# Minibinder against an archaeal thioredoxin domain-containing protein

The target is a thioredoxin domain-containing protein from Archaea, possibly one domain of a longer chain. The binder is a 73-residue minibinder.

Target sequence: MMALRVGKDPFDYINEVKVERSKHAMKRRLQEYTPNPSSIDKLENIDQKYHLIVFSAEWCGDCVAYVPALAKSLAIAKNNMIQARVIDHDNYRDMGDEMGVGKLPTIIVFDKNWKEIGRFIETPKKYGTVEEELCAILDSGSESAKV

Starting design: QAQAGGSSSTAALFERLFEELIERFEERGPGAAQEFQEMLQELQEEYGDDEAFFDFALAAMLFIAIIRRRARQ

The predicted pose of the binder on its target:
């Protein structure tokens, strides 16, 4: 059981997409997407460890829209405090079920103690972009001390 | 990232820990899941920046999810 690899770095995930039309669409999205600059600034300055677990499927249109947007935002921010892995939901349904994943994409955000602090589910709900929604989750998690 | 002769890399460490996790679940069944969670928190302090640790954590979570699903029928 040498190199068990459940999740992929987001760029590796996109490059290894097998459904050709989805791969093309995700790569075009990477090229054309301009992440929200204020979100990039926040991501660059995160000084606490976070783990992002992203469930995606190649047939999923929302995944085509938001997985590349997340990938590019993290790549531009270049902050190793925020690490992400993308899991193909169809190949890892048991893990998705255990973690309560129904709609895609789902980005689950964990703090340094592996406590879940929030989720992005399917589409942006409050802000217009995935990176803005991520920043909102990180902001609330860093303020979620005893109230 | 340190690479040494033999199997002394952090990736090799996590491969051995994953084998140990399997053995613990064979011995104790799903009751070993709490012990795994405690192990993750301890490893985070030392290896939280290591990509092999993140890969190990995901593989272990998958294994536990499969075991729990089979226990539910």
């Amino acid at each position: 059981m040498m190199a068990l690899r459940v999740g992929k770095d987001p760029f590796d995930y996109i490059n290894e997409v097998k459904v050709e039309r989805s791969k093309h669409a995700m790569k075009r999205r990477l090229q054309e997407y301009t992440p929200n600059p204020s979100s990039i600034d926040k991501l660059e300055n995160i000084d606490q460890k976070y783990h992002l677990i992203v469930f995606s499927a190649e047939w999923c249109g929302d995944c085509v829209a938001y997985v590349p947007a997340l990938a590019k935002s993290l790549a531009i921010a270049k902050n190793n405090m925020i690490q992400a892995r993308v899991i193909d939901h169809d190949n890892y349904r048991d893990m998705g079920d255990e973690m309560g994943v129904g709609k895609l994409p789902t980005i689950i955000v964990f703090d340094k103690n592996w406590k879940e602090i929030g989720r992005f589910i399917e589409t942006p709900k409050k802000y217009g972009t995935v990176e803005e929604e991520l920043c909102a989750i990180l902001d609330s998690g860093s303020e979620s001390a005893k109230v | 990232q340190a690479q040494a002769g033999g199997s002394s890399s952090t990736a090799a460490l996590f491969e051995r820990l994953f084998e140990e996790l399997i053995e613990r679940f064979e011995e104790r069944g799903p009751g070993a899941a709490q012990e795994f969670q405690e192990m993750l928190q301890e490893l985070q302090e030392e290896y939280g920046d290591d990509e092999a640790f993140f890969d190990f954590a995901l593989a272990a979570m998958l294994f536990i999810a499969i075991i729990r699903r089979r226990a539910r029928q």

Every structure and every outcome on this page is a prediction model's opinion of the interface; nothing here was measured at the bench.

## The site

The binder's third helix did most of the work in the starting model. Its F54, L58 and L62 covered a greasy patch on the target that included V6, I53, Y92 and M95, while F53, A57 and M61 lay against the target's W114. Charges framed this patch. Binder D55 paired with target R85, and binder R68, R69 and R72 faced target D94 and E98. On the second helix, binder Q44 hydrogen-bonded to target H51 and W114, and in the loop between the helices binder D49 paired with target K49.

## A2P + A52E + L62Y

The first variant carried three mutations. Binder A2, near the N-terminus, and A52, at the start of helix 3, touched nothing on the target. L62, further along that helix, sat against target V6, Y92 and M95.

Judged against the starting design, A2P + A52E + L62Y conferred improved predicted binding, and all three became part of the working design. Y62 kept the old neighbors and added target L4, perhaps because the larger aromatic ring covers more surface. The other two still made no contact, and the three effects were not separated.

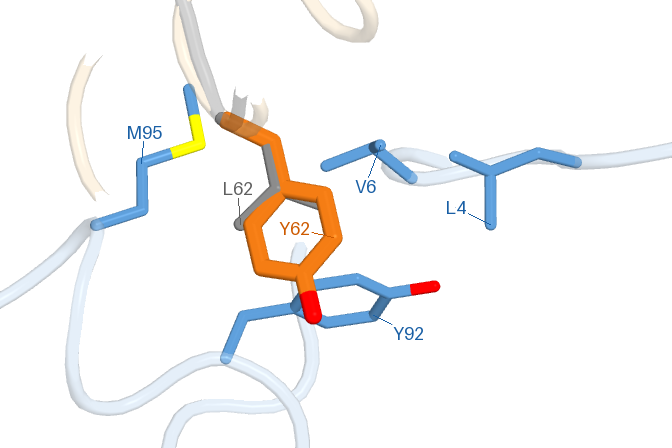
Binder L62Y beside target L4, V6, Y92 and M95, with the old side chain in gray, the new one in orange and the target's residues in blue. Each close-up shows one of several predicted models, with close polar atoms joined by dashes; the text goes by what most predictions agree on, which may be fewer bonds.

## L58M + Y62S

Both mutations fell in the greasy stretch of helix 3. Binder L58 rested on target V6, I53 and R85, and Y62 on target L4, V6, Y92 and M95.

Should the binder carry L58M + Y62S, its affinity for the target would be expected to fall sharply, so the working design stood. The model could not place this variant with confidence, which leaves no contacts to compare. Serine is small and polar, and probably a poor replacement for a tyrosine ring on an oily surface, though L58M may have contributed.

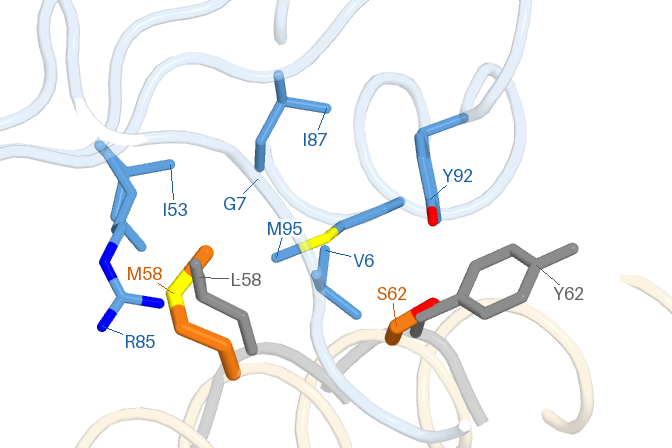
Binder L58M and Y62S beside target V6, G7, I53, R85, I87, Y92 and M95.

## Q44I + D55Q + L58I

Binder Q44 touched target K112 and W114 and hydrogen-bonded to W114. D55 formed a salt bridge with target R85, and L58 lay on target V6, I53 and R85.

Mutant Q44I + D55Q + L58I: target binding was predicted to be diminished, and the working design did not change. I44 rested on target N113 and W114, Q55 only grazed L4, R5 and R85, and I58 kept V6 and R85 but not I53. Losing a hydrogen bond and a charge pair together is a likely reason, but the three mutations cannot be told apart.

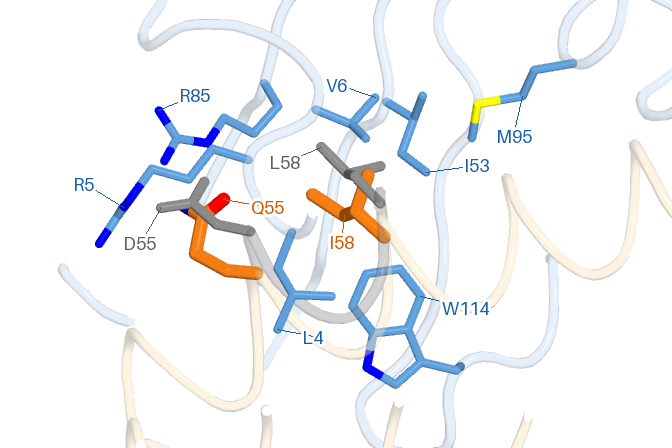
Binder L58I and D55Q beside target L4, R5, V6, I53, R85, M95 and W114.

## Q44I + F53R

Here Q44I came with a mutation at the start of helix 3, where binder F53 lay against target W114. Q44 again supplied contacts to K112 and W114.

The Q44I + F53R variant's predicted binding to the target underperformed the working design, which was kept. I44 made only slight contact with W114, and R53 had no lasting contact at all. Both changes weakened the binder's hold on that tryptophan, a plausible cause of the drop.

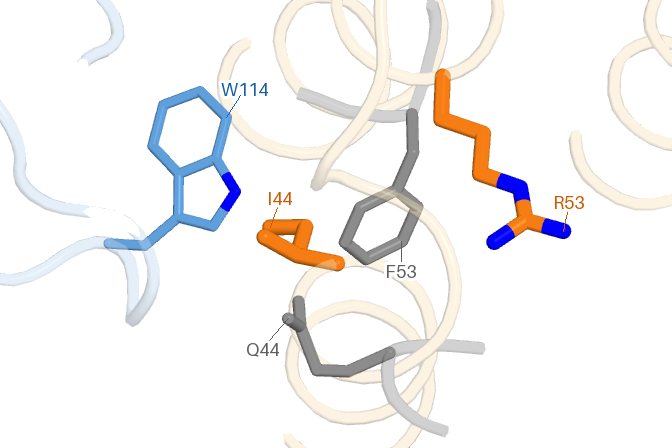
Binder Q44I and F53R near target W114, with the old binder laid onto the new pose.

## L58F + R68T

Binder L58 still covered target V6, I53 and R85. Lower on helix 3, binder R68 formed a salt bridge with target E98.

Grafting L58F + R68T onto the working design was predicted to loosen its grip on the target severely, and neither mutation was kept. F58 reached many residues (V6, I53, I87, M95, M99 and W114), but the whole pose shifted, and T68 touched nothing. Threonine has no charge to offer E98, and the bulkier ring may have forced the shift; which mattered more is unknown.

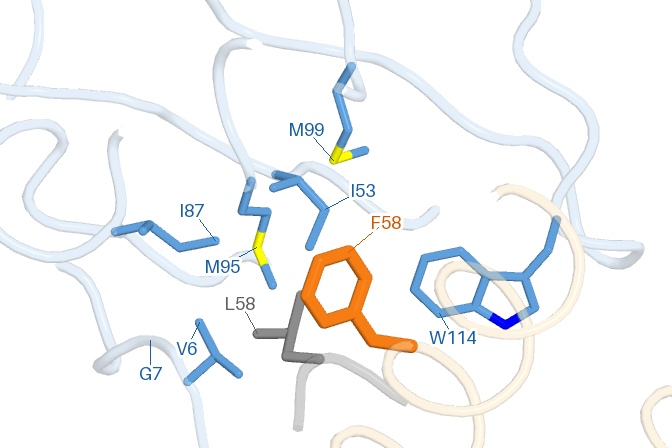
Binder L58F beside target V6, G7, I53, I87, M95, M99 and W114.

## I22E + D55Q

Binder I22, on helix 1, had no contact with the target. D55 held its salt bridge with target R85.

Judged against the working design, I22E + D55Q conferred improved predicted binding, and both mutations were carried forward. The pose shifted. Q55 now lay on target R5 and its side chain hydrogen-bonded to the backbone of V6, while binder E51 took over the salt bridge with R85. That handover may explain why losing the charge at position 55 was tolerated. E22 only brushed target M1, and its share of the gain is unknown.

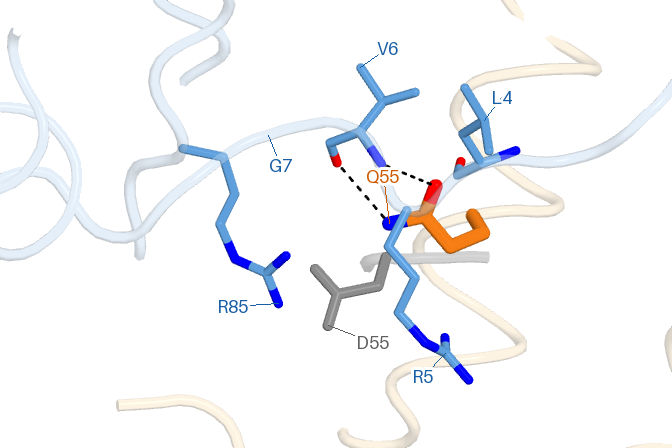
Binder D55Q beside target L4, R5, V6, G7 and R85.

## Q44E + Q55N + Y62L

In the new working design, binder Q44 hydrogen-bonded to target H51 and W114 and rested on K112. Q55 held R5 and the backbone of V6, and Y62 sat against M95 and E98.

Should the binder carry Q44E + Q55N + Y62L, its affinity for the target would be expected to fall steeply. The working design stayed as it was. E44 kept H51 but lost the W114 hydrogen bond, N55 merely skimmed L4, R5 and R85, and L62 moved onto V6, Y92 and M95. The loss of polar contacts at 44 and 55 is the likeliest reason, without a way to divide it.

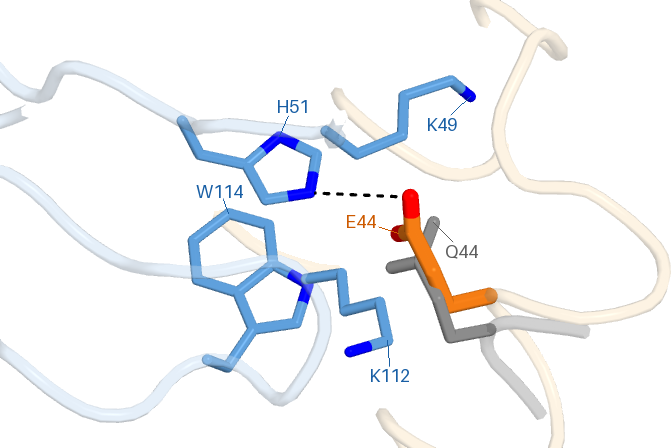
Binder Q44E beside target K49, H51, K112 and W114.

## Q55N + M61L

Q55N appeared again, this time with a mutation at binder M61, which lay against target F110 and W114.

Mutant Q55N + M61L: target binding was predicted to be greatly diminished, and neither mutation was kept. N55 still rested on R5 but lost its hydrogen bond to the V6 backbone, and L61 kept W114 but not F110. Asparagine is shorter than glutamine and, unlike aspartate, has no charge to offer the nearby arginines, which may be why it did poorly here.

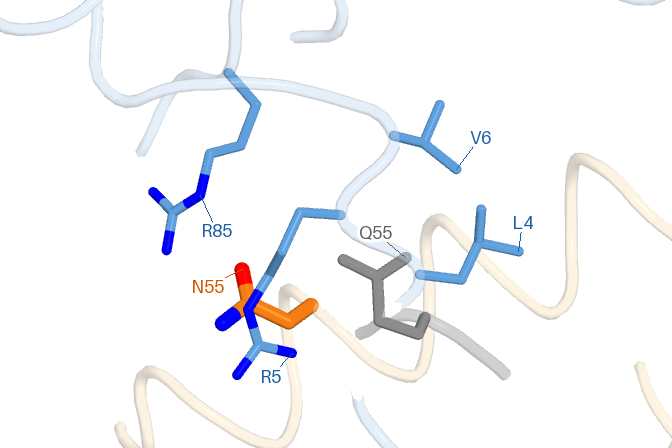
Binder Q55N beside target L4, R5, V6 and R85.

## Q37E + L58I

Binder Q37, on helix 2, hydrogen-bonded through its side chain to the backbone of target N113 and W114. L58 now covered target V6, I87 and M95.

The Q37E + L58I variant's predicted binding to the target paralleled the working design, which was retained. E37 lost its contacts, while I58 settled against I53, R85 and M95. Isoleucine is as large and greasy as leucine, so an even exchange at 58 is reasonable. The contacts do not show why losing Q37's hydrogen bonds cost so little.

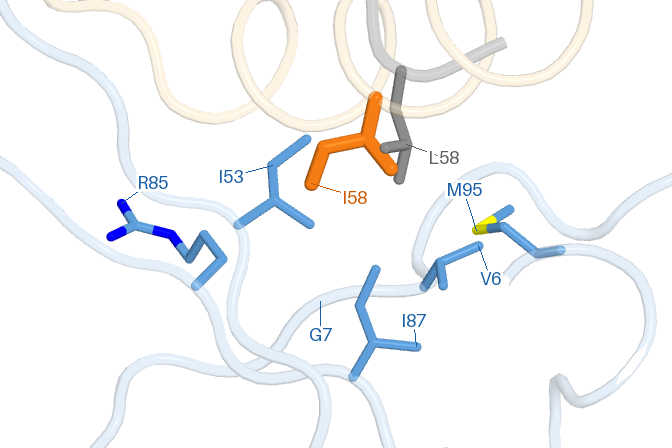
Binder L58I beside target V6, G7, I53, R85, I87 and M95.

## E22K + L58A

Binder E22 only grazed target M1. L58 filled the space against V6, I87 and M95.

Grafting E22K + L58A onto the working design was predicted to loosen its grip on the target drastically, and the design was left alone. No trustworthy pose came out. Alanine is much smaller than leucine and probably left the greasy patch poorly covered, but the charge reversal at 22 was not tested separately.

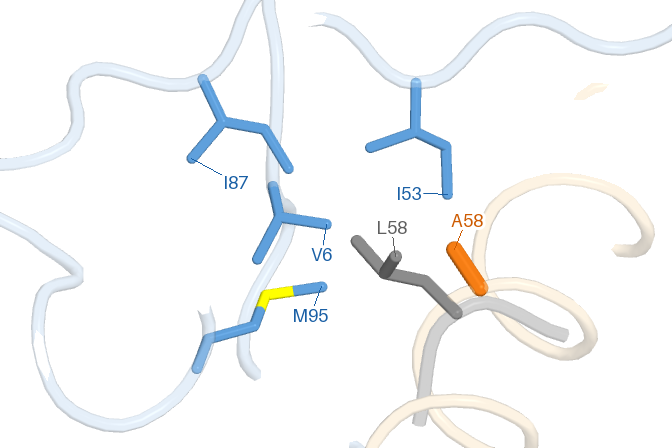
Binder L58A beside target V6, I53, I87 and M95.

## E22M + Q44L

Position 22 changed again, together with binder Q44 and its hydrogen bonds to target H51 and W114.

Judged against the working design, E22M + Q44L conferred far weaker predicted binding, so both were dropped. M22 had no contact. L44 lay against W114 but could form no side-chain hydrogen bonds, the pose shifted, and binder Q37 and L40 lost their contacts with the W114 region. The missing polar anchor at 44 is a likely contributor.

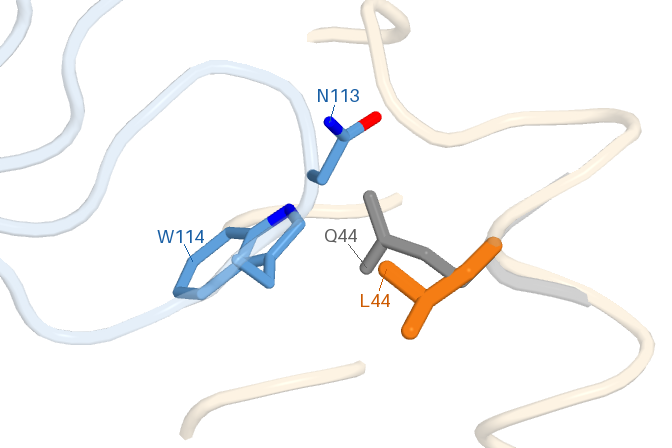
Binder Q44L beside target N113 and W114, with the old binder laid onto the new pose.

## Q37M + Q44A

Both mutations were on helix 2, at the two glutamines that hydrogen-bonded to the target: Q37 to the backbone of N113 and W114, Q44 to H51 and W114.

Should the binder carry Q37M + Q44A, its affinity for the target would be expected to fall heavily. The working design was unchanged. M37 touched nothing and A44 just skimmed K112 and W114. Neither new side chain can replace the lost hydrogen bonds, which probably explains much of the result.

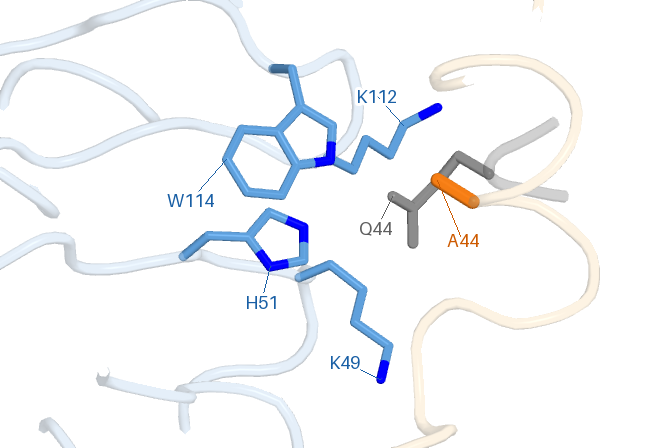
Binder Q44A beside target K49, H51, K112 and W114.

## Q1Y + E51D

Binder Q1, at the flexible N-terminus, was free of the target. E51, opening helix 3, rested on target R5 and formed a salt bridge with R85.

Mutant Q1Y + E51D: target binding was predicted to be diminished, and the working design was kept. Y1 remained free, while D51 formed salt bridges with both R5 and R85. On paper that is no worse than before, so the contacts do not explain the drop.

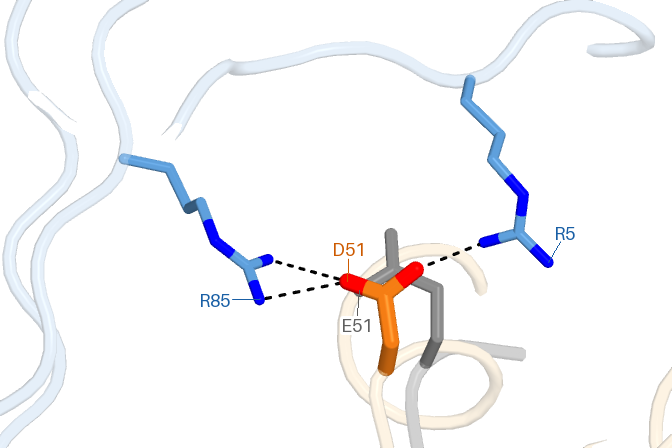
Binder E51D beside target R5 and R85.

## Q44Y + L58Y

Two central positions became tyrosine. Binder Q44 held target H51 and W114, and L58 covered V6, I87 and M95.

The Q44Y + L58Y variant's predicted binding to the target fell far short of the working design, which stayed in place. The model gave no reliable pose. Tyrosine is bulkier than either original side chain, so crowding is a reasonable guess, at one position or both.

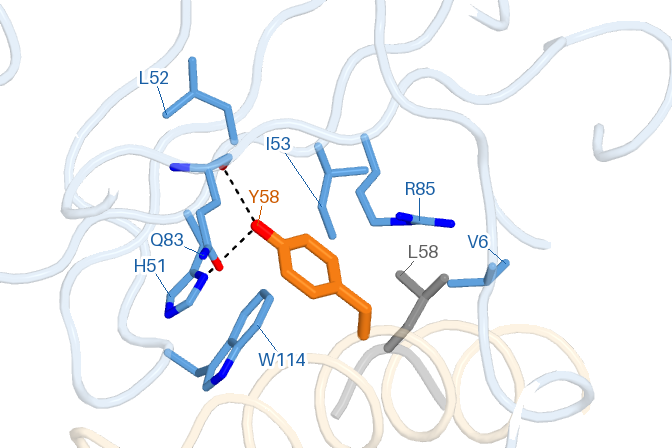
Binder L58Y beside target V6, H51, L52, I53, Q83, R85 and W114.

## L58I + A59H

L58I returned, paired with a mutation at its neighbor. Binder L58 lay on target V6, I87 and M95, and A59 had no lasting contact.

Grafting L58I + A59H onto the working design was predicted to improve its grip on the target, and both mutations were carried forward. I58 covered V6, I53, I87 and M95, and the side chain of H59 hydrogen-bonded to the backbone of target L4. That new polar contact may have helped, since L58I with Q37E had brought no gain, but A59H was never tried alone.

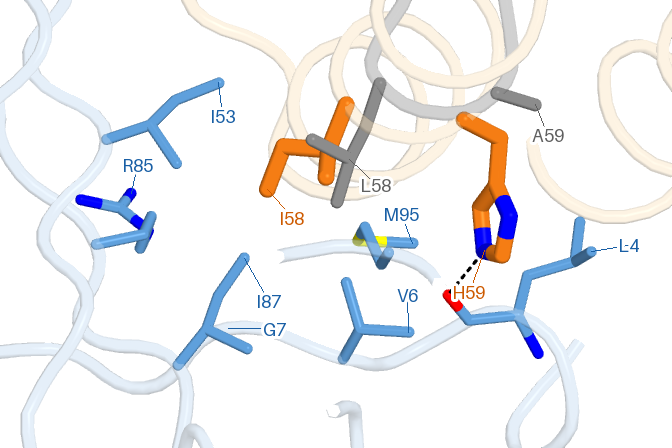
Binder L58I and A59H beside target L4, V6, G7, I53, R85, I87 and M95.

## L40F + I66K

Binder L40, on helix 2, lay against target W114. I66, late in helix 3, sat against target E98.

Judged against the working design, L40F + I66K conferred much weaker predicted binding, and neither was kept. F40 and K66 touched the same residues as before. The losses were elsewhere: binder F18 left L4, Q44 lost its hydrogen bond to W114, and Q55 lost the one to the G7 backbone. The larger ring at 40 may have disturbed its surroundings, though I66K could be equally responsible.

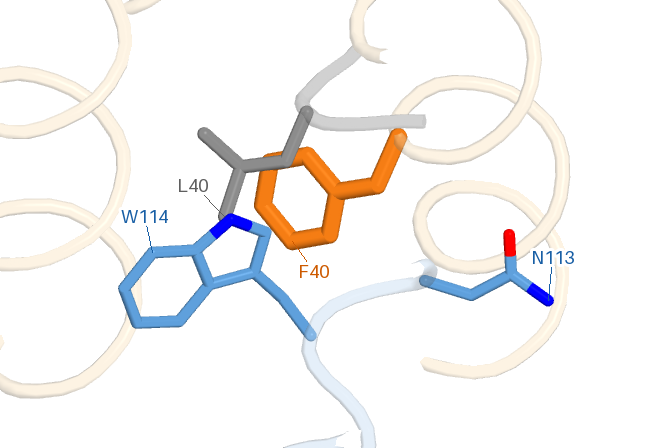
Binder L40F beside target N113 and W114.

## Q44N + Q55D

Both of these polar positions kept a polar side chain. Binder Q44 hydrogen-bonded to target H51 and W114; Q55 rested on R5 and hydrogen-bonded to the backbone of V6 and G7.

Should the binder carry Q44N + Q55D, its affinity for the target would be expected to hold steady, so the working design remained. N44 kept both hydrogen bonds and added one to the K112 backbone. D55 kept V6 and gained a salt bridge with R85, while E51 lost its bridge to R5. Gains and losses seem to have roughly cancelled.

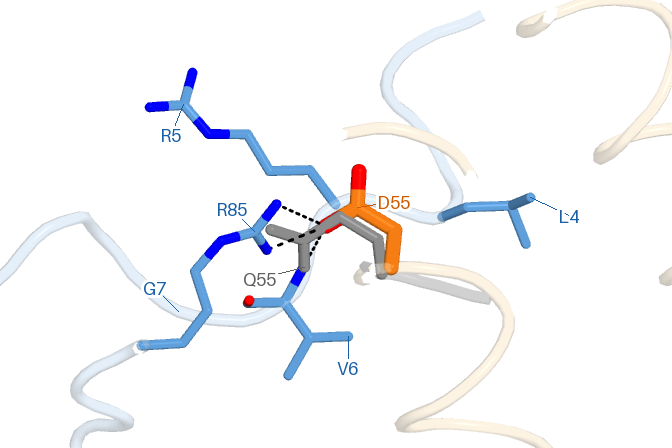
Binder Q55D beside target L4, R5, V6, G7 and R85.

## A11E + E15I

These mutations lay on helix 1, where binder A11 and E15 each made only passing contact with target M1.

Mutant A11E + E15I: target binding was predicted to be preserved, with no reason to replace the working design. E11 still brushed M1, and I15 brushed L4 instead. Such marginal contacts probably carry little weight.

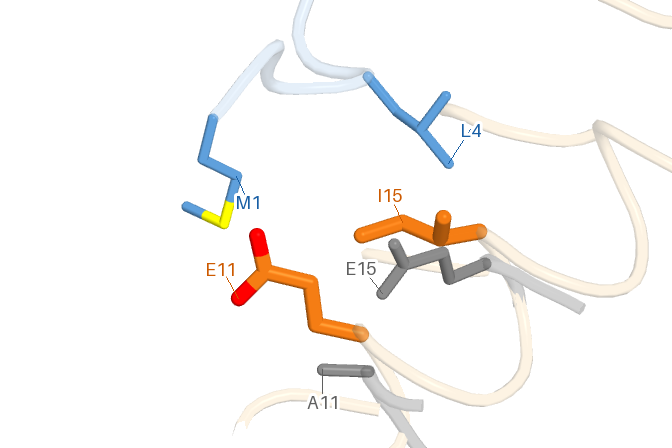
Binder A11E and E15I near target M1 and L4.

## L40Y + M61L

Both positions faced the same tryptophan. Binder L40 lay against target W114, and M61 against F110 and W114.

The L40Y + M61L variant's predicted binding to the target fell far below that of the working design, which was kept. No dependable pose emerged. Tyrosine is larger and more polar than leucine, which may suit this spot badly, but M61L could share the blame.

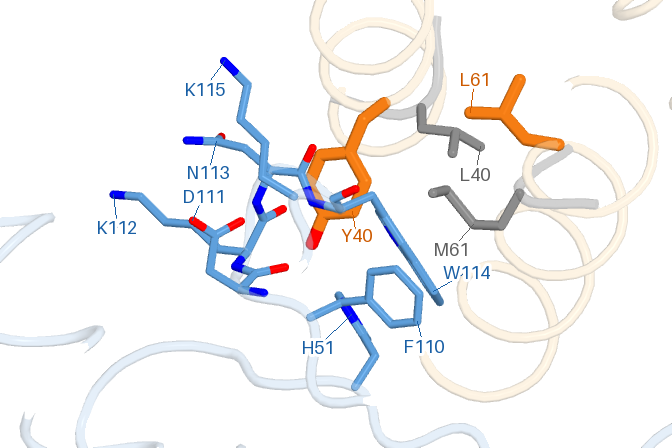
Binder M61L and L40Y beside target H51, F110, D111, K112, N113, W114 and K115, with the variant laid onto the earlier design's pose.

## The final design

The best design overall was the one that gained L58I + A59H. Relative to the start it carries A2P, I22E, A52E, D55Q, L58I, A59H and L62Y, and it is predicted to bind far better.

Final design: QPQAGGSSSTAALFERLFEELEERFEERGPGAAQEFQEMLQELQEEYGDDEEFFQFAIHAMYFIAIIRRRARQ

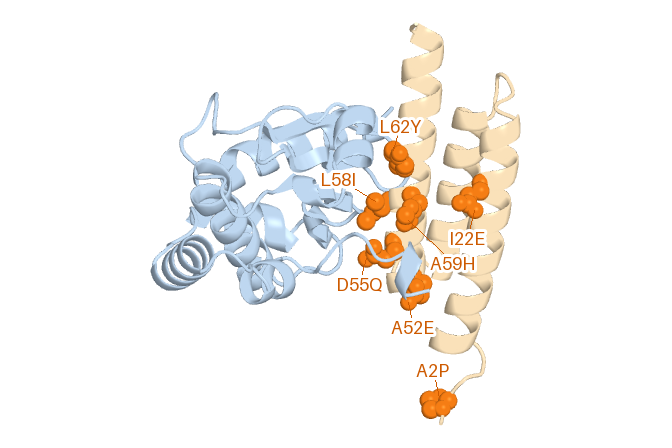
The whole final complex, with the target in pale blue, the binder in pale orange and the side chains that differ from the start shown as orange spheres.

## What this target wants from a binder

The predictions favor a mid-sized, branched aliphatic side chain at binder position 58, over target V6, I53, I87 and M95. Leucine and isoleucine both served. Methionine, phenylalanine, alanine and tyrosine all appeared in variants that fell badly, each alongside another mutation.

Position 44 favors a neutral amide that can hydrogen-bond to target H51 and W114. Glutamine worked and asparagine held level; isoleucine, leucine, alanine, glutamate and tyrosine all came with losses, though never alone. Position 55, near target R5, R85 and the V6 backbone, accepted glutamine or aspartate, while both variants with asparagine did poorly.

Near target W114, keeping L40 and M61 looks safest, since every variant that changed either one fell far. At 62, tyrosine is favored over serine or leucine, and at 59 histidine looks promising for its link to the L4 backbone. Acidic residues suit the start of helix 3, where E51 and E52 face target R5 and R85, and basic ones suit its far end, where R69 pairs with E98.

The main things to avoid are oversized or undersized side chains at 58 and the loss of hydrogen bonding at 44. Helix 1 positions that only graze the target, such as 11 and 15, seem to offer little either way. Because most mutations were tested in company, these preferences are best confirmed one at a time.